Designing a minibinder against a DGC domain protein from Methanofollis

Target sequence: MAVETGCSCGCGGEGEGEGKKRIIFPCAGASNVGQLTNIAALELEDEGYGTFACTVKLAAGAAEMKEQCREADEIVVLDGCPNRCAATVAAAQGIEPDQAVVVSELGIETSHNFEISDEEIEIVLGAVWEGQGRGEKRAPHDHAGDCTCGCGRK

Starting binder, 65 residues: QSREKIMMLRETLRMLKRARREGLMSKEDIRIIAREMLRIIREDPGPSERVRMIEKNIEELLAAL

Modelled complex:
Amino acid sequence: MAVETGCSCGCGGEGEGEGKKRIIFPCAGASNVGQLTNIAALELEDEGYGTFACTVKLAAGAAEMKEQCREADEIVVLDGCPNRCAATVAAAQGIEPDQAVVVSELGIETSHNFEISDEEIEIVLGAVWEGQGRGEKRAPHDHAGDCTCGCGRK
Amino acid sequence: QSREKIMMLRETLRMLKRARREGLMSKEDIRIIAREMLRIIREDPGPSERVRMIEKNIEELLAAL
């Protein structure tokens, strides 16, 4: 008798290093930390962590983008600051991120200086790969009111 | 430093991919450098998922030569 081997048979599916389809939405905001999210998304795709996707298209409610999100195993949002605009865009489209990173919480000060160092890029990449922003609830802890990003009050 | 090593591997792999794409380096030289990168990675026991992915990407480059 043939068992349902064609149905979710997971043979050899450890999932490590393969099988995770991640879509990455950067905020790409107008600050160093915002631009870092876009740079990080490019590098994460190059490294094989996931696919860099257009947050603006998601915000516009494009059906094909929402379908891609439904087909993905994980949704990653990268926000520059605690306003969490990319996470807000995802929520507005009914999408709950599996990983939500806020770059300014990694010890990188927010500024309008766009000279971004390789070290800063690596801090973000390392944090993402190490699982930063993965919580048991996936809803980010709300630090939006406690912005420490240096709007002059460091 | 582990961070410094990852940065060096990443930048070197990017350079090798460009060199192959644009014909800036011979296949033999690309192989030599890529194999040295693999040796460096494989000296560390228990590599992270990220390092395993870098290793996979280097192996894919070698296979495409």

The site is an acidic, mostly helical surface spanning target residues Glu43 to Gly48 and Asp118 to Trp129, with Gly17, Glu18 and Arg22 alongside. The binder faces it with helices 1 and 3. Every structure and binding outcome here is computed, and none has been measured. Each round makes substitutions in the parent, the best binder so far, which is kept unless a replacement is stated.

Round 1. M53T alters a helix 3 methionine resting against target Gly17 and Trp129. Would predicted binding get stronger? Result: No, it stays about the same. Thr53 keeps only the Trp129 contact, suggesting that reaching Gly17 matters little.

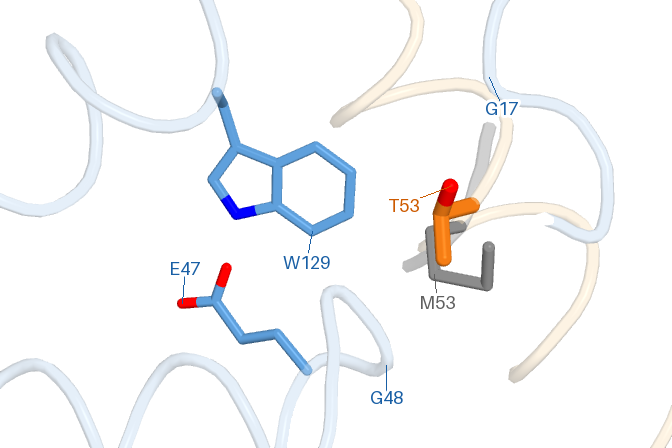
M53T near target Gly17 and Trp129, with the old side chain gray, the new one orange and target residues blue. These views use one predicted model apiece and draw its polar contacts as dashes; the discussion ignores those that don't recur across predictions.

Round 2. I6M/R14H changes helix 1, where Ile6 grazes target Glu122 and Arg14 forms a salt bridge with Glu43. Does the modelled complex tighten or loosen? Result: It tightens, and this becomes the parent. Met6 lies against Glu122 and His14 hydrogen-bonds to Glu43 and Asp46, although binder Arg10 loses target Glu47. Either substitution could supply the gain.

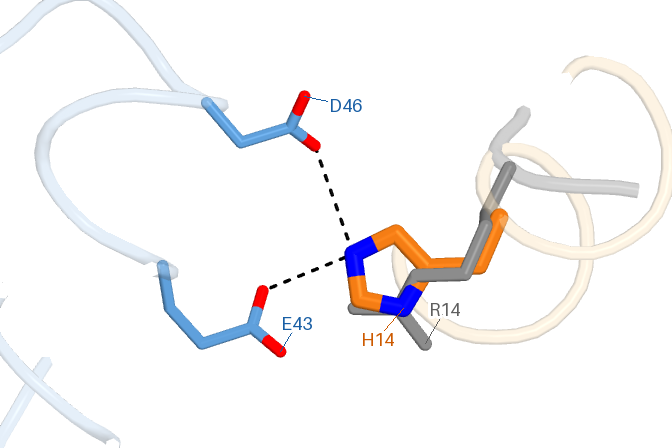
R14H with target Glu43 and Asp46.

Round 3. In helix 1, R10K/K17E replaces Arg10, which pairs with target Glu122 and touches Leu125, and Lys17, which pairs with Asp46. Is predicted affinity left intact? Result: No, it drops sharply. Lys10 shifts to target Glu43 and Glu47, while Glu17 puts a negative charge beside Asp46. Repulsion and the lost arginine contacts may both contribute.

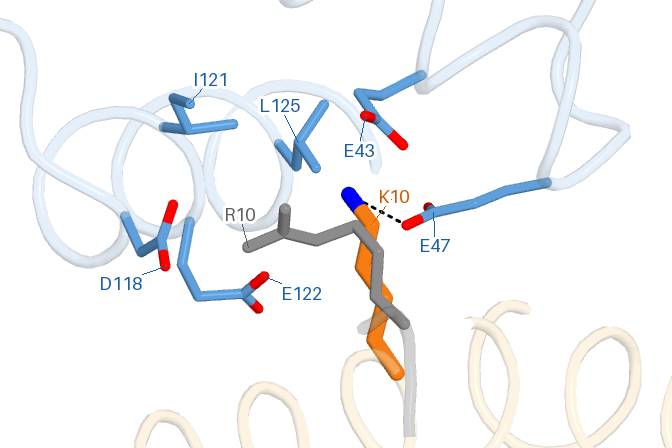
R10K with target Glu43, Glu47, Glu122 and Leu125.

Round 4. R10K/E49S changes the same arginine along with Glu49, which leans on target Trp129 from helix 3. Does this favour or disfavour modelled binding? Result: It strongly disfavours it. No reliable binding position emerges. Both replacements are smaller and may fit less well, but their effects cannot be separated.

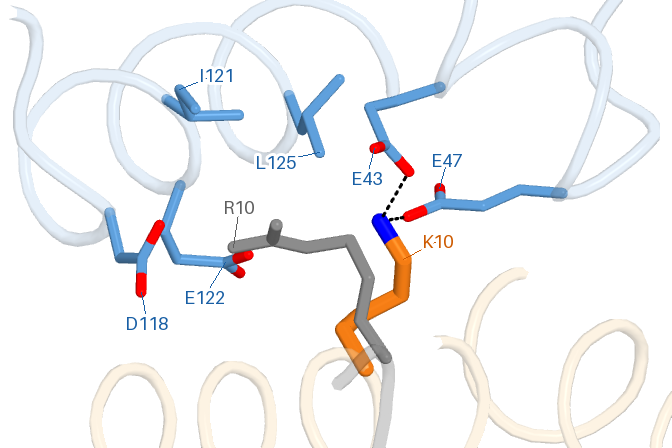
R10K with target Glu43, Glu47, Glu122 and Leu125.

Round 5. E49R/N57Q alters Glu49, against target Trp129, and Asn57, which hydrogen-bonds from helix 3 to the backbone of target Asp46. Is predicted binding impaired? Result: Yes, severely. The binder cannot be placed with confidence. Arg49 might repel target Arg22, or the longer Gln57 might misalign the hydrogen bond.

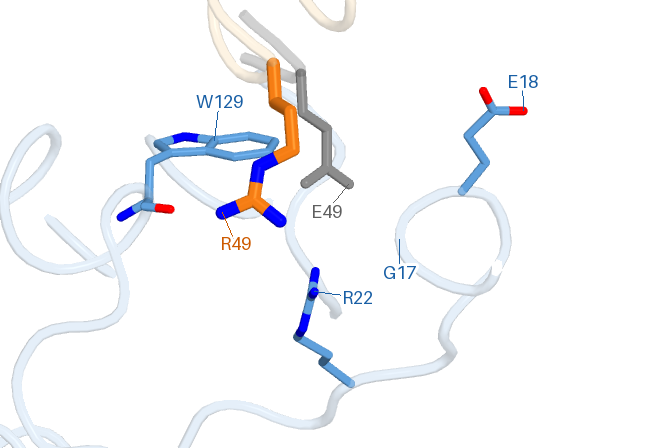
E49R, overlaid on the parent's pose, with target Arg22 and Trp129.

Round 6. H14K replaces the histidine that hydrogen-bonds to target Glu43 and Asp46. Does it damage the modelled interface? Result: No, binding likely holds. Lys14 forms a salt bridge with Glu43, apparently an even trade.

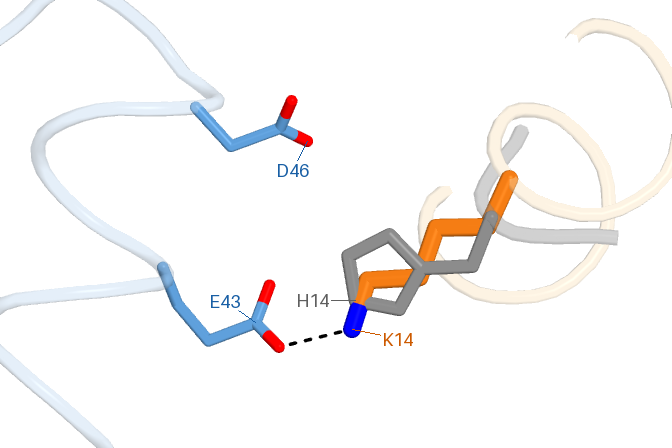
H14K with target Glu43 and Asp46.

Round 7. R3E reverses a charge early in helix 1, where Arg3 pairs with target Glu119 and contacts Glu122 and Ile123. Would predicted binding strengthen? Result: No, it weakens instead. Glu3 only brushes those residues, and binder Arg10 loses target Leu125. A shorter, negative side chain probably suits this acidic patch poorly.

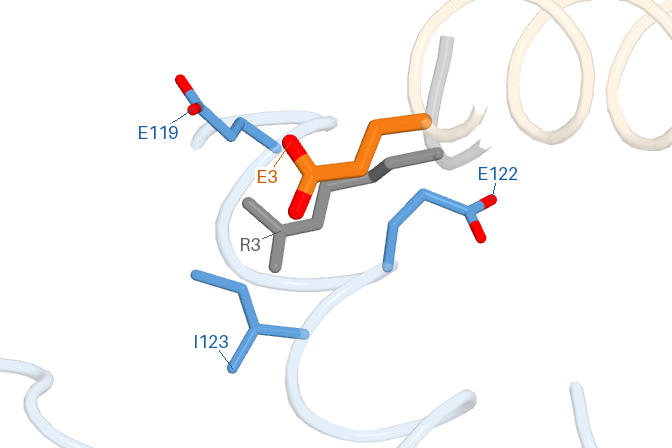
R3E with target Glu119, Glu122 and Ile123.

Round 8. R10H/H14K changes Arg10, against target Glu122 and Leu125, and His14, bonded to Glu43 and Asp46. Does the computed complex tighten or loosen? Result: Neither; it is about as tight. His10 keeps Leu125 and hydrogen-bonds to Glu43 and Glu47, while Lys14 pairs with Glu43. These contacts may offset the lost Glu122 bridge.

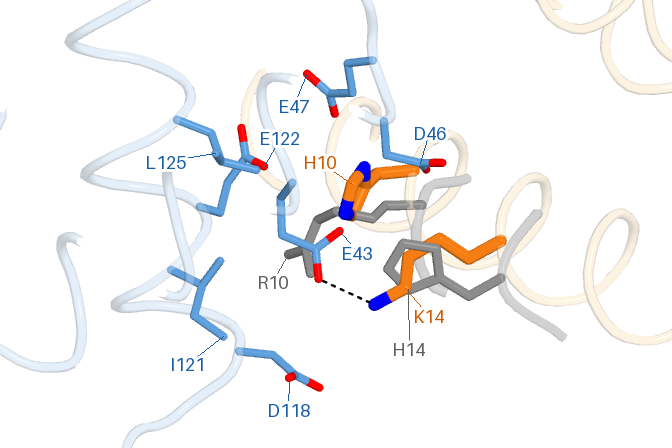
R10H/H14K with target Glu43, Asp46, Glu47, Glu122 and Leu125.

Round 9. R50K/R52K alters helix 3, where Arg50 bridges target Glu47 and Glu122 and lies against Trp129, and Arg52 skims Glu18. Does predicted affinity stay intact? Result: No, it falls steeply, with no dependable pose. Charge is conserved, so arginine's reach and flat, hydrogen-bonding tip may matter at either position.

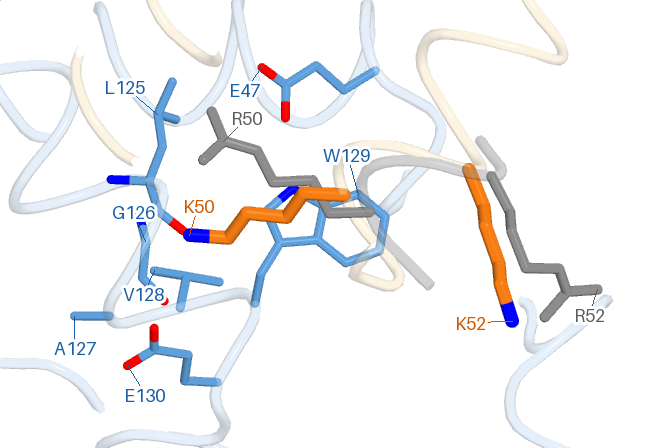
R50K/R52K, overlaid on the parent's pose, with target Glu47, Leu125 and Trp129.

Round 10. R10H alone replaces the arginine contacting target Glu122 and Leu125. Is modelled binding favoured or disfavoured? Result: It is disfavoured. His10 again keeps Leu125 and bonds to Glu43 and Glu47, but gives up Glu122. Lys14 may have compensated in round 8 by restoring positive charge nearby.

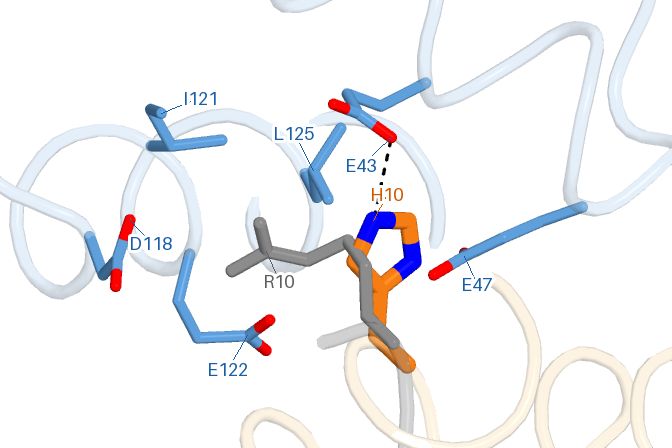
R10H with target Glu43, Glu47, Glu122 and Leu125.

Round 11. E49P/M53L changes Glu49, against target Trp129, and Met53, which in this parent touches Gly48 and Trp129. Is computed binding impaired? Result: Yes, greatly. Leu53 keeps the methionine's partners, but Pro49 scarcely reaches Trp129. Lost packing or a proline-distorted helix could be responsible, though neither substitution is tested alone.

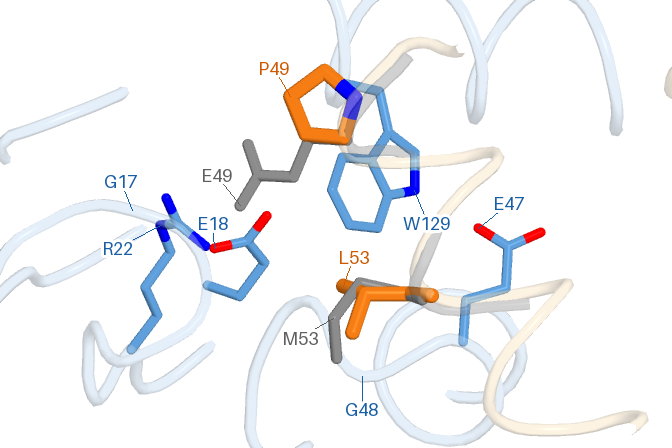
E49P/M53L with target Gly48 and Trp129.

Round 12. E11L replaces a helix 1 glutamate lying near target Asp118. Does it damage the predicted interface? Result: No, binding likely benefits, and this becomes the parent. Leu11 nestles against Asp118, which also gains a salt bridge with binder Arg10. Removing a like charge probably relieves repulsion and makes that pairing easier.

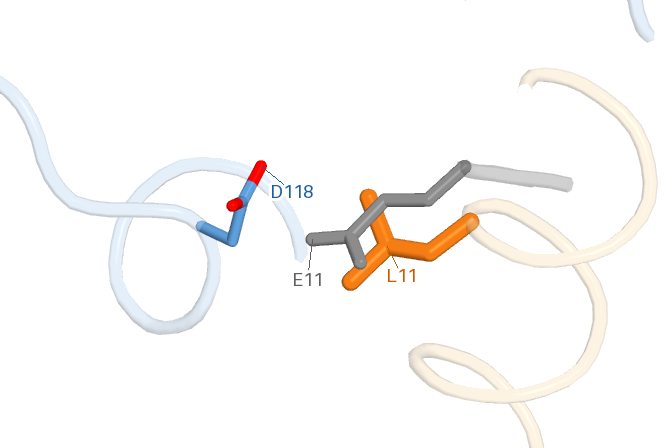
E11L with target Asp118.

Round 13. R3E is now made in this parent, whose Arg3 still pairs with target Glu119 and touches Glu122 and Ile123. Would modelled binding get stronger? Result: No, it weakens. Glu3 again makes only glancing contact, suggesting that the salt bridge and packing remain useful with Leu11 present.

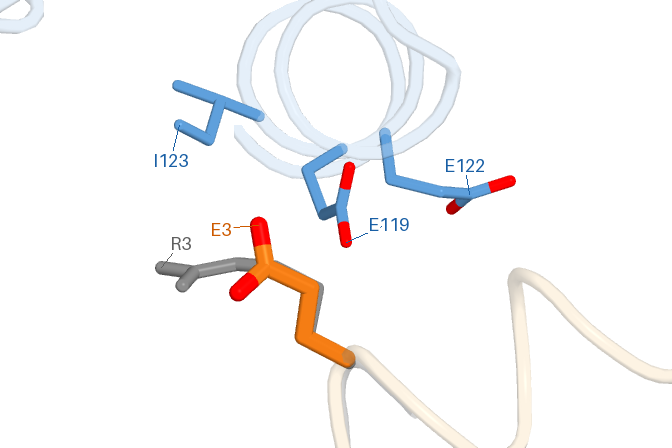
R3E with target Glu119, Glu122 and Ile123.

Round 14. K17R/R50Q changes Lys17, paired with target Asp46, and Arg50, which engages Glu47, Glu122 and Trp129. Does the modelled complex tighten or loosen? Result: It loosens greatly, and its arrangement becomes uncertain. Neutral glutamine cannot form Arg50's salt bridges, a plausible cause, although Arg17 may contribute.

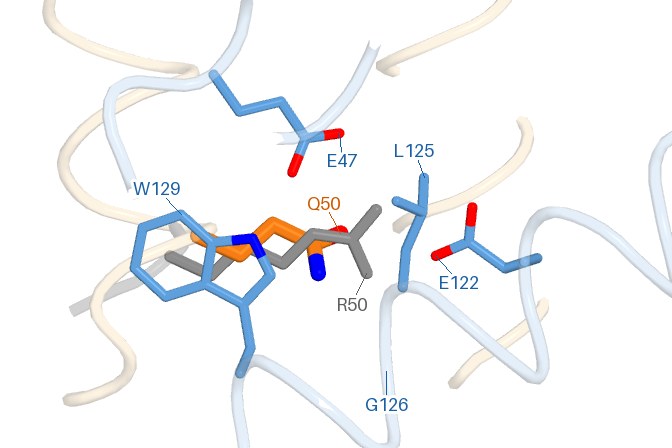
R50Q, overlaid on the parent's pose, with target Glu47, Glu122 and Trp129.

Round 15. H14R/R50K alters His14, now bonded to and resting against target Glu43, and Arg50, spanning Glu47 and Glu122. Is predicted affinity intact? Result: No, it drops sharply, leaving no trustworthy pose. The starting binder docks with Arg14, so suspicion falls on Lys50, though this pair cannot prove it.

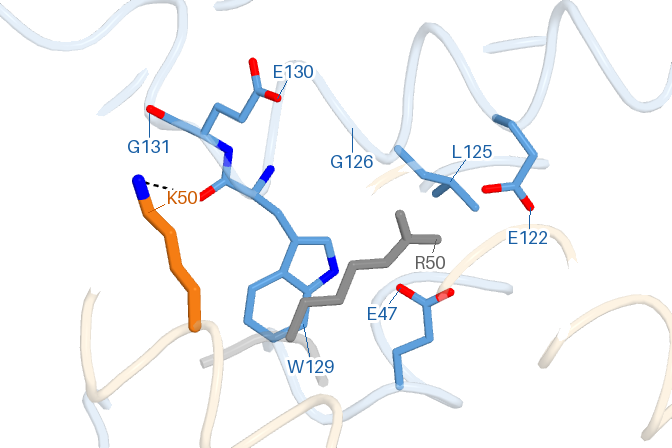
R50K with target Glu47, Glu122 and Trp129.

Round 16. M7K/M53Y replaces helix 1's Met7, against target Asp118 and Glu122, and Met53, against Gly48 and Trp129. Does this favour or disfavour computed binding? Result: It strongly disfavours it. Both replacements keep those partners, and Lys7 adds a bridge to target Glu119 while Tyr53 reaches Glu47. Binder Glu4 comes near Glu119, perhaps repelling it, but the contacts do not explain so large a loss.

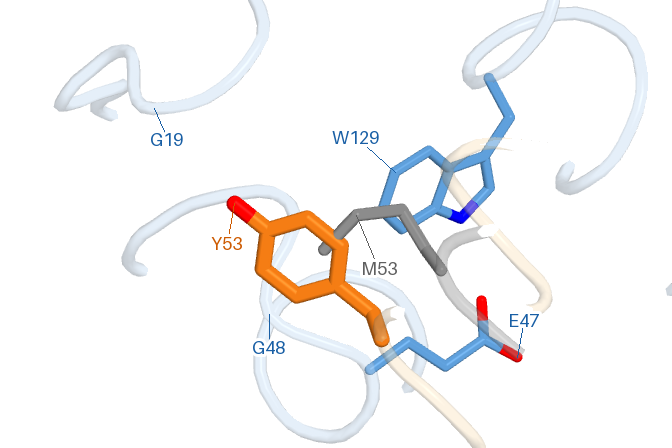
M53Y with target Glu47, Gly48 and Trp129.

Round 17. H14K is made in the Leu11 parent, replacing the histidine bonded to target Glu43. Is predicted binding impaired? Result: No, it is preserved. Lys14 pairs with Glu43 and binder Glu49 with target Arg22, while binder Arg10 loses some contact with target Asp118 and Ile121. Gains and losses appear to balance.

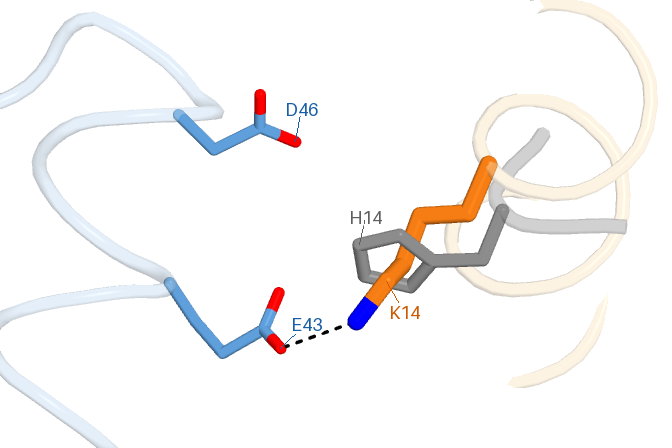
H14K with target Glu43 and Asp46.

Round 18. H14S/R50L changes His14, at target Glu43, and Arg50, at Glu47, Glu122 and Trp129. Does it damage the modelled interface? Result: Yes, binding likely suffers badly, and no convincing pose appears. Leucine cannot pair with the glutamates and serine may fall short of Glu43, so either could be at fault.

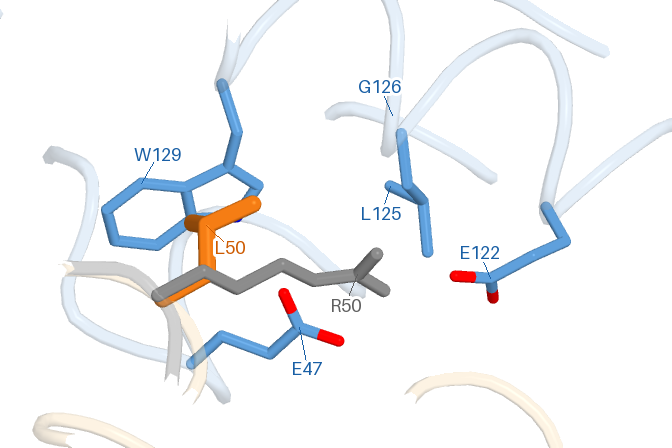
R50L, overlaid on the parent's pose, with target Glu47, Glu122 and Trp129.

Round 19. H14K/I54R alters His14, at target Glu43, and Ile54, a helix 3 residue with no consistent target contact. Would predicted binding get stronger? Result: Yes, it would, and this becomes the parent. Lys14 pairs with target Glu43 and Arg54 with Glu47, while binder Arg10 loses its Asp118 bridge. Because H14K alone changes little in the same parent, the gain probably depends on Arg54, by itself or together with Lys14.

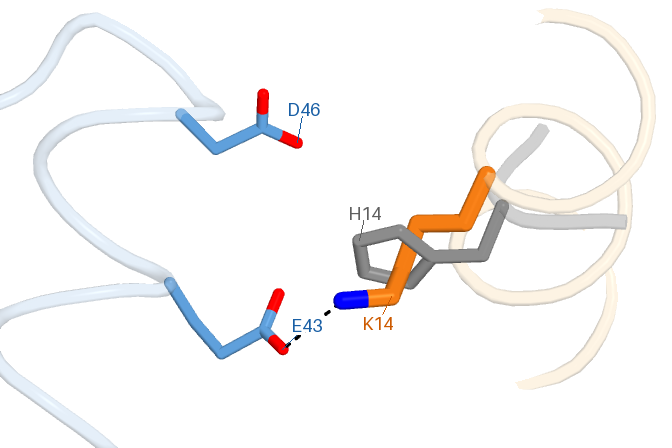
H14K with target Glu43 and Asp46.

The best design overall comes from round 19 and carries I6M/E11L/R14K/I54R relative to the start. Its predicted binding is far better than the starting binder's, and its interface is modelled with confidence.

Final sequence: QSREKMMMLRLTLKMLKRARREGLMSKEDIRIIAREMLRIIREDPGPSERVRMREKNIEELLAAL

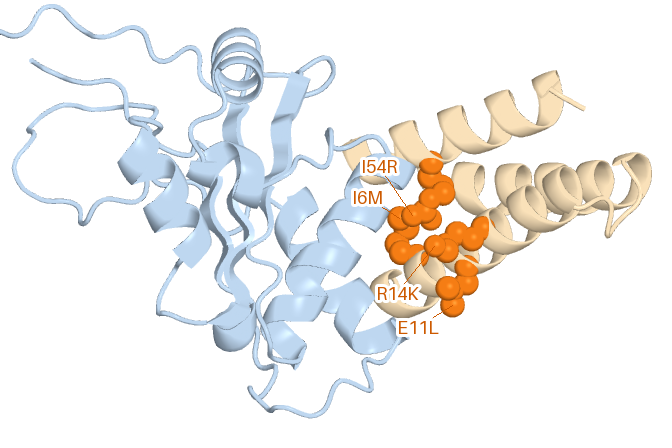
The whole final complex, with the target pale blue, the binder pale orange and side chains that differ from the start as orange spheres.

The predictions favour long, positive side chains facing this target's acids. On binder helix 1, Arg3 pairs with target Glu119, Arg10 with Glu43 and Glu122, and Lys17 with Asp46. Position 14 accepts lysine or histidine against target Glu43. Leucine is preferred to glutamate at position 11, where it joins Met7 against target Asp118.

On binder helix 3, the predictions favour Arg50 spanning target Glu47 and Glu122, with Arg54 also meeting Glu47. Binder Glu49, Arg50 and Met53 cover target Trp129, and threonine is tolerated at 53. Binder Glu49 also pairs with target Arg22, and Arg52 with Glu18, while Asn57 bonds to the target backbone.

The models argue against placing acids beside the target's acids and against assuming that lysine can stand in for arginine. Every variant that replaces binder Arg50 or Glu49 is predicted to bind far worse, so both are best kept, although each is only ever changed alongside another residue.